# Mutating a minibinder against an archaeal CRM domain-containing protein

Target sequence: MLEVWQCTSFWWRPKASSPSARWPTMSTIPQHILRQAKSRDFRPSVRIGKAGLSETVLEEIRQQLQSRDLVKIKVNKGLFEREQRGEVWNYLAENTGSTLVLQRGNIGVLWRR

Starting binder, 70 residues: FMRFIRRILRRIRENPQNPDVLDDLINELNDYMERLRDRRDAAGSSGERRDIDRMIIIVDMILDFIDRLQ

Predicted starting complex, target first:
Amino acid sequence: MLEVWQCTSFWWRPKASSPSARWPTMSTIPQHILRQAKSRDFRPSVRIGKAGLSETVLEEIRQQLQSRDLVKIKVNKGLFEREQRGEVWNYLAENTGSTLVLQRGNIGVLWRR
Amino acid sequence: FMRFIRRILRRIRENPQNPDVLDDLINELNDYMERLRDRRDAAGSSGERRDIDRMIIIVDMILDFIDRLQ
Repeated sequence: MLEVWQCTSFWWRPKASSPSARWPTMSTIPQHILRQAKSRDFRPSVRIGKAGLSETVLEEIRQQLQSRDLVKIKVNKGLFEREQRGEVWNYLAENTGSTLVLQRGNIGVLWRR
Repeated sequence: FMRFIRRILRRIRENPQNPDVLDDLINELNDYMERLRDRRDAAGSSGERRDIDRMIIIVDMILDFIDRLQ
């Protein structure tokens, strides 16, 4: 009996399969934030046009996040392909210190947290 | 308004899993929603505002439905 089975497969771990699996989620978004982000009265206040993801746009978003918990952003039609927009939203969130809480086509909502 | 909604729902029914079609529909609905909000802001009567609010609710429900398809 020379074999000692050690479950030390450290290079790969499947997702936790416990009944009460607590995902290490990067964001737990409060329900009231989700409701505000989906509010029918909530209109875009930042527009991203042909200047793209400029420093000016980033600073405008940062300034609005100083006075508001949520900022709704509209990207002009045709500026990015559908496949690129996920990365665009992540870039904006990372560079403004915020969290993406809603994504619907060319519309996204950032949360100050 | 109802012709627009029927056209949107038909395109969803015909293309329920086509991500390019659904993306186009979301953007059409987003644009229509902004026009409805503009009309509501300019509305001169509470009856007109109430009618526009009902339209906004319907568009919002379709957006939520598309979210669940994806």

The target site is rich in basic side chains. It spans helical residues K38, R82 and R85, strand residues K72, K74, R104 and I107, and loop residues S39 to P44, G105 and N106. The binder faces it with helices 2 and 3. All structures and binding effects here are computed, and only experiments could confirm them. Each mutant is compared with its parent, the best design up to that point.

## I12V and D64E

Binder I12, in helix 1, has no stable target contact, while D64, in helix 3, forms a salt bridge with target R104. With both mutations, binding is expected to stay about level. V12 remains uninvolved, and the longer E64 reaches target K38 as well as R104, without evident gain.

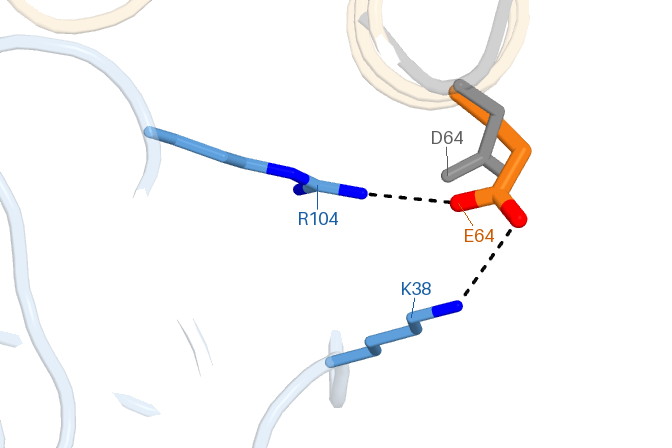
D64E beside target K38 and R104, with the old side chain gray, the new one orange and target residues blue. These views use one predicted model apiece and draw its polar contacts as dashes; the text follows the consensus of the predictions, so the two can differ.

## D23E and D67T

Binder D23 rests against target R82 and pairs with R85; D67 lies against R104 and pairs with it. In the model, these mutations render the binder less sticky. E23 keeps the R85 bridge but leaves R82, and T67 only grazes target Q103 and R104. Either loss could be responsible.

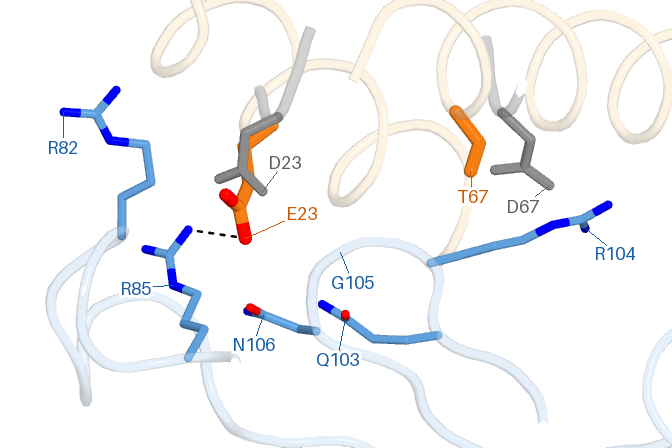
D23E and D67T with target R82, R85 and Q103 to N106.

## I57M

Binder I57, in helix 3, packs against target R40. Introducing methionine leaves predicted affinity essentially unchanged. M57 makes the same contact, suggesting that either nonpolar side chain can cover the arginine.

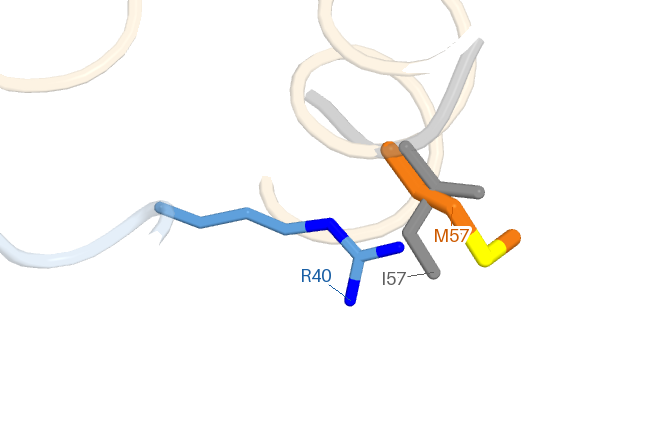
I57M beside target R40.

## I26P

Binder I26, in helix 2, leans on target R104. The prediction for proline here is far worse. P26 hardly reaches R104 or G105, and although new salt bridges form elsewhere, binder P19 loses target R82 and D23 loses R85. Proline lacks the amide hydrogen a helix needs, so it probably distorts this stretch.

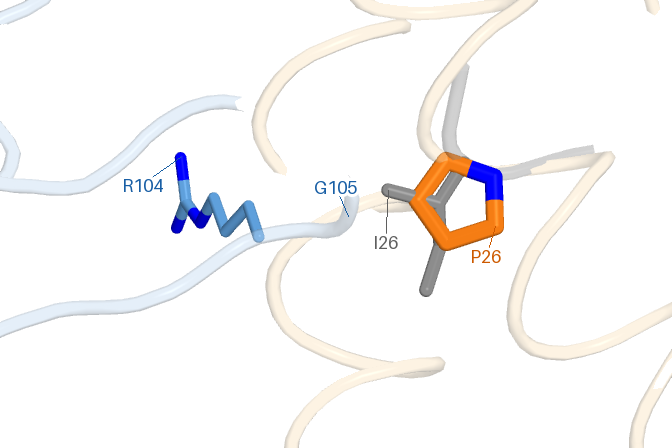
I26P with target R104 and G105.

## D20G and R37K

Binder D20 pairs with target R82 but sits near the like-charged E83. Binder R37 hydrogen-bonds to the target's R40 backbone and lies along R43, close to K72. The model suggests that this mutant binds less tightly. K37 keeps those contacts and adds a bond to the target's F42 backbone, whereas G20 scarcely meets R82. The lost bridge is a plausible cause, though the two effects cannot be separated.

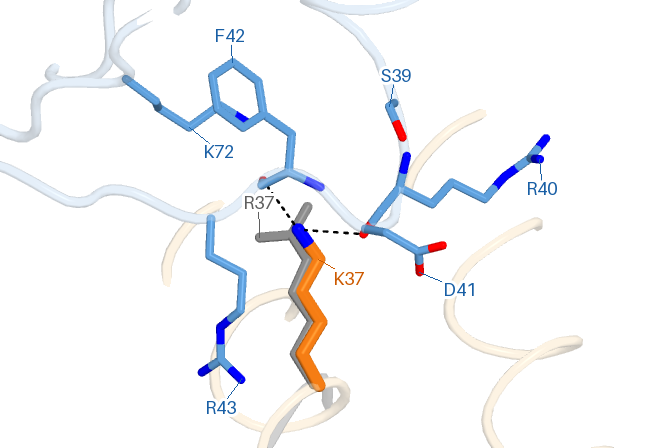
R37K with target S39 to R43 and K72.

## R40Q and D64Q

Binder R40 pairs with target D41, and binder D64 with target R104. With glutamine at both positions, binding is expected to remain near the parent's. Both bridges disappear, as does the one from binder D60 to R104, while binder E34 trades target R43 for R47 and K74. The broken pairs may be dispensable or offset by the new ones.

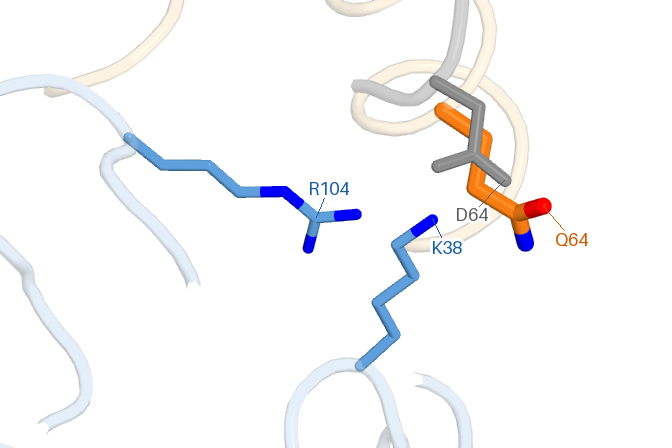
D64Q with target K38 and R104.

## P19E and R37Y

Binder P19 packs against target R82, and R37 holds the target's R40 backbone and R43. Together, these mutations make the modelled binder less sticky. E19 gains a bridge to R82, and Y37 keeps the old contacts without a positive charge near K72. Other contacts shift in both directions, leaving no clear explanation.

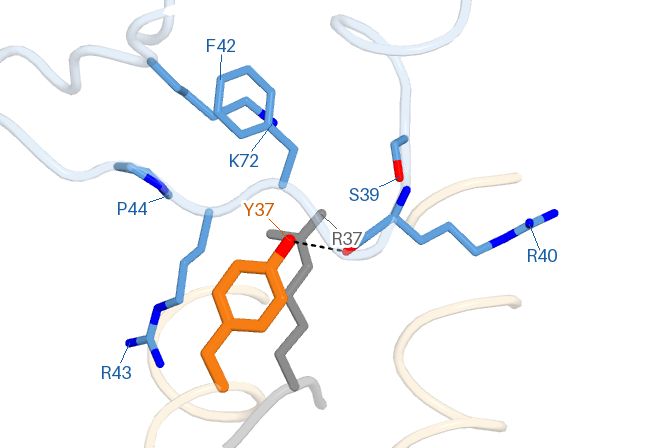
R37Y with target S39, R40, F42 to P44 and K72.

## I57V

The parent's I57 sits against target R40. Introducing valine has little effect on computed affinity. V57 still reaches the arginine, and binder D31 gains a bridge to target K77. Position 57 apparently tolerates nonpolar residues of several sizes.

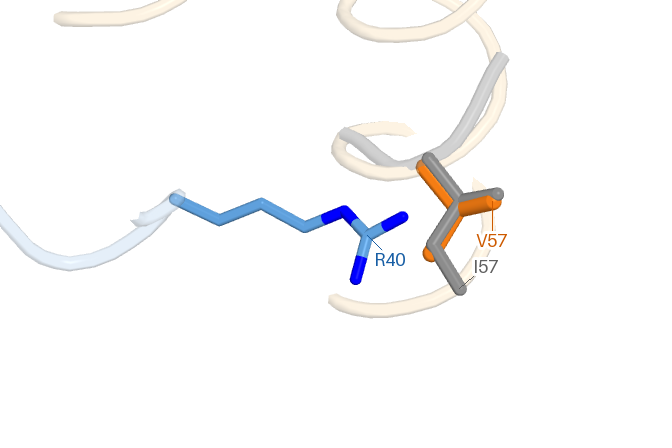
I57V beside target R40.

## N27S and N30I

Binder N27 and N30, in helix 2, hydrogen-bond to the target backbone at N106 and R104, respectively, and N30 also touches I107. The predicted result is much worse, and the binder can no longer be placed reliably. Serine is shorter and isoleucine's side chain cannot hydrogen-bond, so the pair may remove bonds that hold the helix in register.

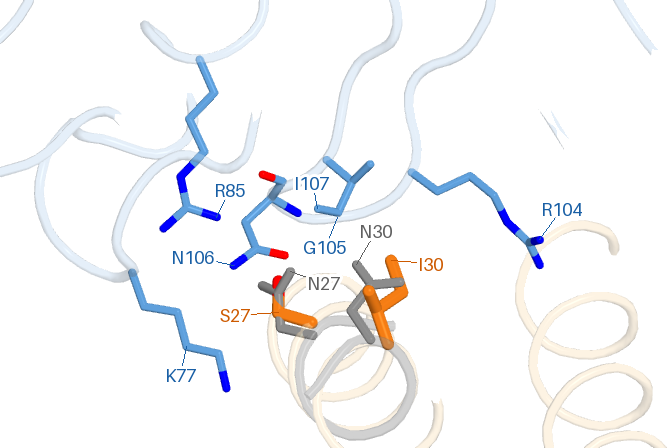
N27S and N30I with target K77, R85 and R104 to I107.

## D38S and D41S

Binder D38 and D41 both form salt bridges with target R43. Two serines are predicted to leave the binder holding on far less tightly. Each only brushes R43, and the bridges from binder E34 to R43 and binder R40 to target D41 also vanish. Stripping R43 of its acidic partners probably releases this end of helix 2.

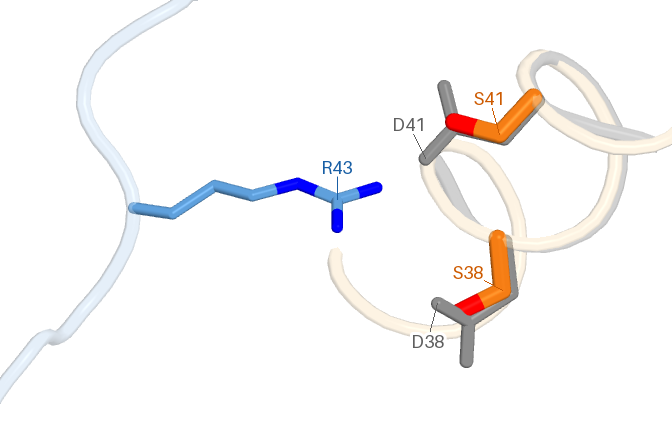
D38S and D41S beside target R43, with the old binder laid onto the new pose.

## P19Q and D23Y

Binder P19 and D23 both touch target R82, and D23 pairs with R85. Once both are replaced, binding is expected to increase, and this mutant becomes the parent. Q19 has no lasting contact, while Y23 packs against target R85 and G105, and binder I26 now meets G105 too. Binder E34 loses its R43 bridge, and D20 no longer crowds target E83. A ring covering the exposed glycine may outweigh a salt bridge, although Q19 could contribute.

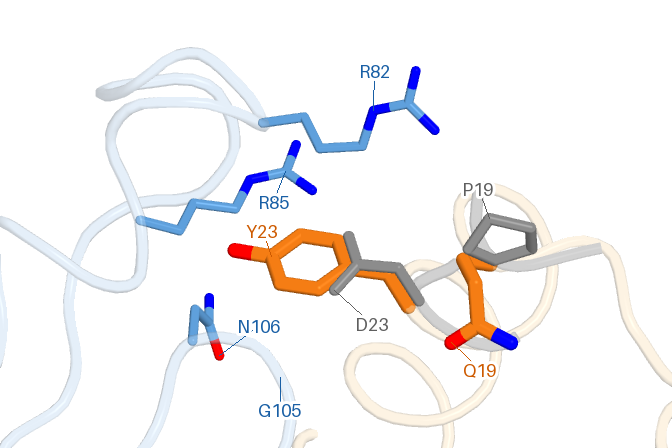
P19Q and D23Y with target R82, R85, G105 and N106.

## E34P and R40Q

Binder E34 now only skims target R43 and P44, while binder R40 pairs with target D41. The computed effect is a far less sticky binder. Neither new residue keeps a stable contact, the binder shifts, and its D60 loses the bridge to target R40. Since R40Q was tolerated alongside D64Q, the mid-helix proline is the likelier cause.

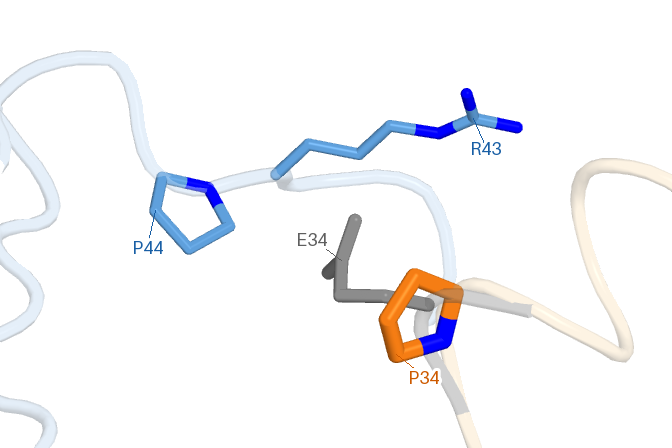
E34P with target R43 and P44.

## Y23F and R40Y

Binder Y23 covers target R85 and G105, and binder R40 bridges to target D41. Introducing these mutations lowers predicted affinity. F23 packs as tyrosine did, but Y40 finds no steady partner. Target R40 switches from binder D60 to D53, while binder L63 gains target R104 and D64 gains K38. The lost contacts may outweigh these gains.

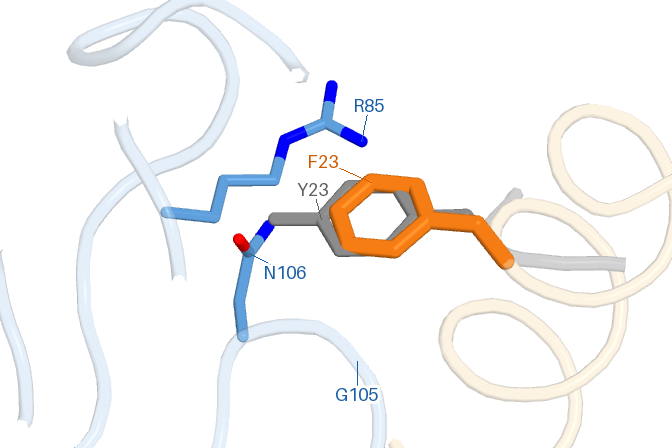
Y23F with target R85, G105 and N106.

## Y23F and D64E

The parent's Y23 lies on target R85 and G105, and its D64 pairs with R104. The prediction is better, and both mutations are carried forward. F23 preserves the packing, and E64 bridges target K38 and R104. Glutamate's reach may help, but it brought no gain alongside I12V, so neither mutation earns sole credit.

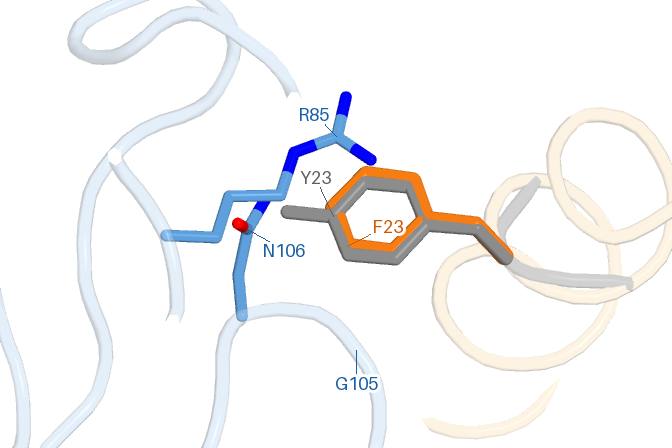
Y23F with target R85, G105 and N106, the old binder laid onto the new pose.

## I56M

Binder I56, in helix 3, packs against target R40. Methionine is predicted to leave the binder bound more tightly, making this the new parent. M56 has the same partner, so the contacts alone do not explain the gain. Its flexible, unbranched chain may fit the arginine more closely.

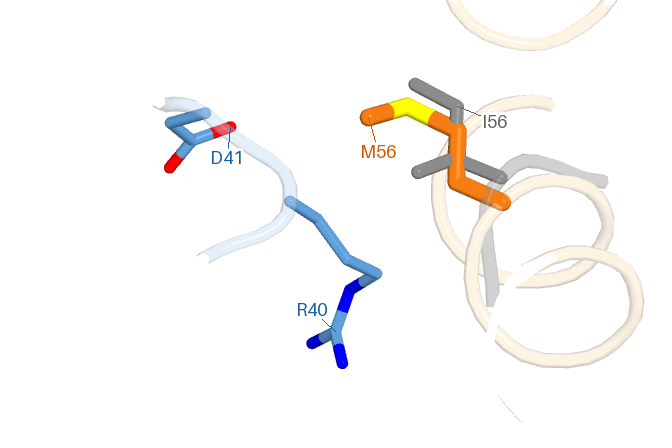
I56M with target R40 and D41.

## L63R

Binder L63, in helix 3, rests on target R104. With arginine here, binding is expected to fall sharply. No dependable bound arrangement emerges, plausibly because a positive charge replaces nonpolar packing directly against another arginine.

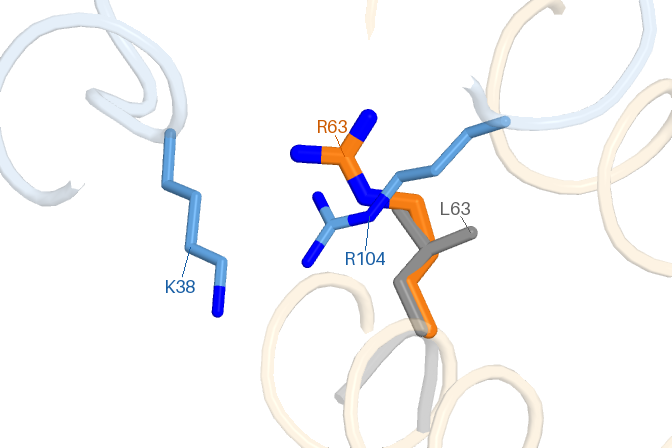
L63R with target K38 and R104, the mutant laid onto the earlier design's pose.

## E34L and D41W

Binder E34 lightly touches target R43 and P44, and binder D41 pairs with R43. These mutations render the binder much less sticky in the model, which cannot settle on a pose. Both remove acids near R43, echoing the serine pair, though tryptophan's bulk could also interfere.

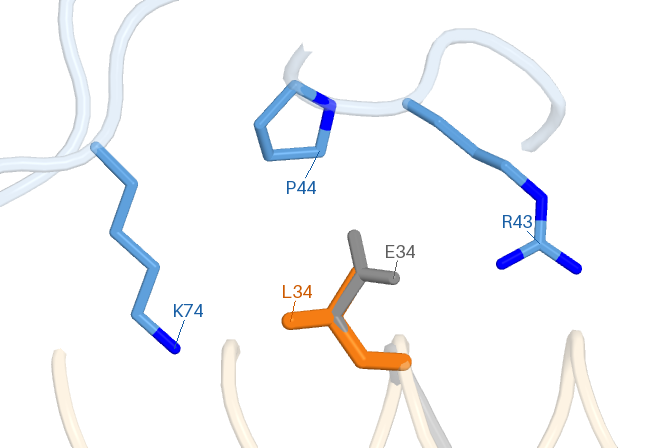
E34L with target R43, P44 and K74, the mutant laid onto the earlier design's pose.

## L63I and E64R

Binder L63 packs against target R104, and E64 pairs with K38 and R104. Introducing both mutations leaves predicted affinity about the same, so the parent stands. I63 keeps the packing, while R64 hydrogen-bonds to the target's K38 backbone despite the nearby charge of R104. Binder I26 loses target G105, and D60 its bridge to target R40. The tolerance suggests that an acid at 64 is optional.

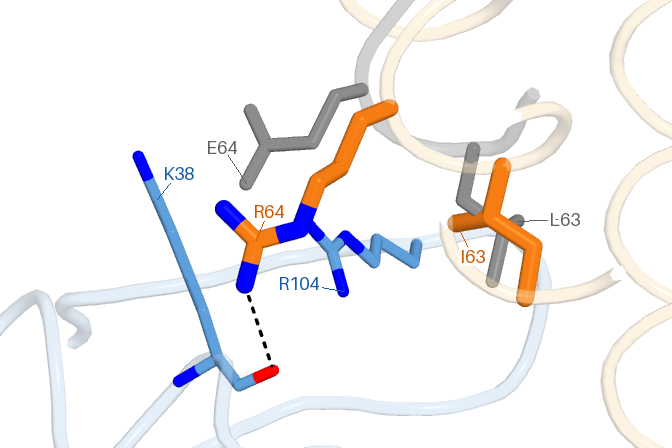
L63I and E64R with target K38 and R104.

## What the target wants from a binder

The best design carries P19Q, D23F, I56M and D64E. It has a confidently modelled interface and is predicted to bind far better than the start.

Final sequence: FMRFIRRILRRIRENPQNQDVLFDLINELNDYMERLRDRRDAAGSSGERRDIDRMMIIVDMILEFIDRLQ

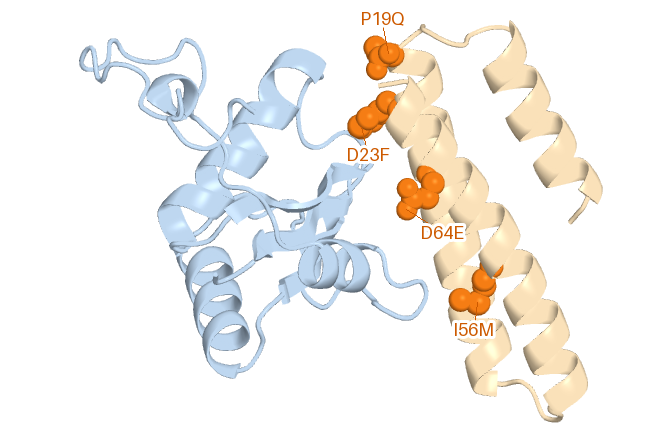
The final complex, with the target pale blue, the binder pale orange and side chains that differ from the start as orange spheres.

Along helix 2, the predictions favor an aromatic ring at 23 over target R85 and G105, isoleucine at 26 against R104, and asparagines at 27 and 30 bonding to the target backbone. They also favor keeping R37 and the acids at 38 and 41 around target R43, with D20 and D31 facing R82 and K74. Much of this evidence comes from paired mutations, so individual contributions remain uncertain.

Along helix 3, they favor nonpolar cover for the target's arginines: methionine at 56 and isoleucine, valine or methionine at 57 against R40, and leucine or isoleucine at 63 against R104. Binder D60, E64 and D67 add salt bridges, although 64 accepts varied polar residues.

The predictions argue against proline within helix 2, arginine at 63, replacing both asparagines, and removing pairs of acids near target R43. Even on this basic surface, an extra salt bridge does not assure better predicted binding.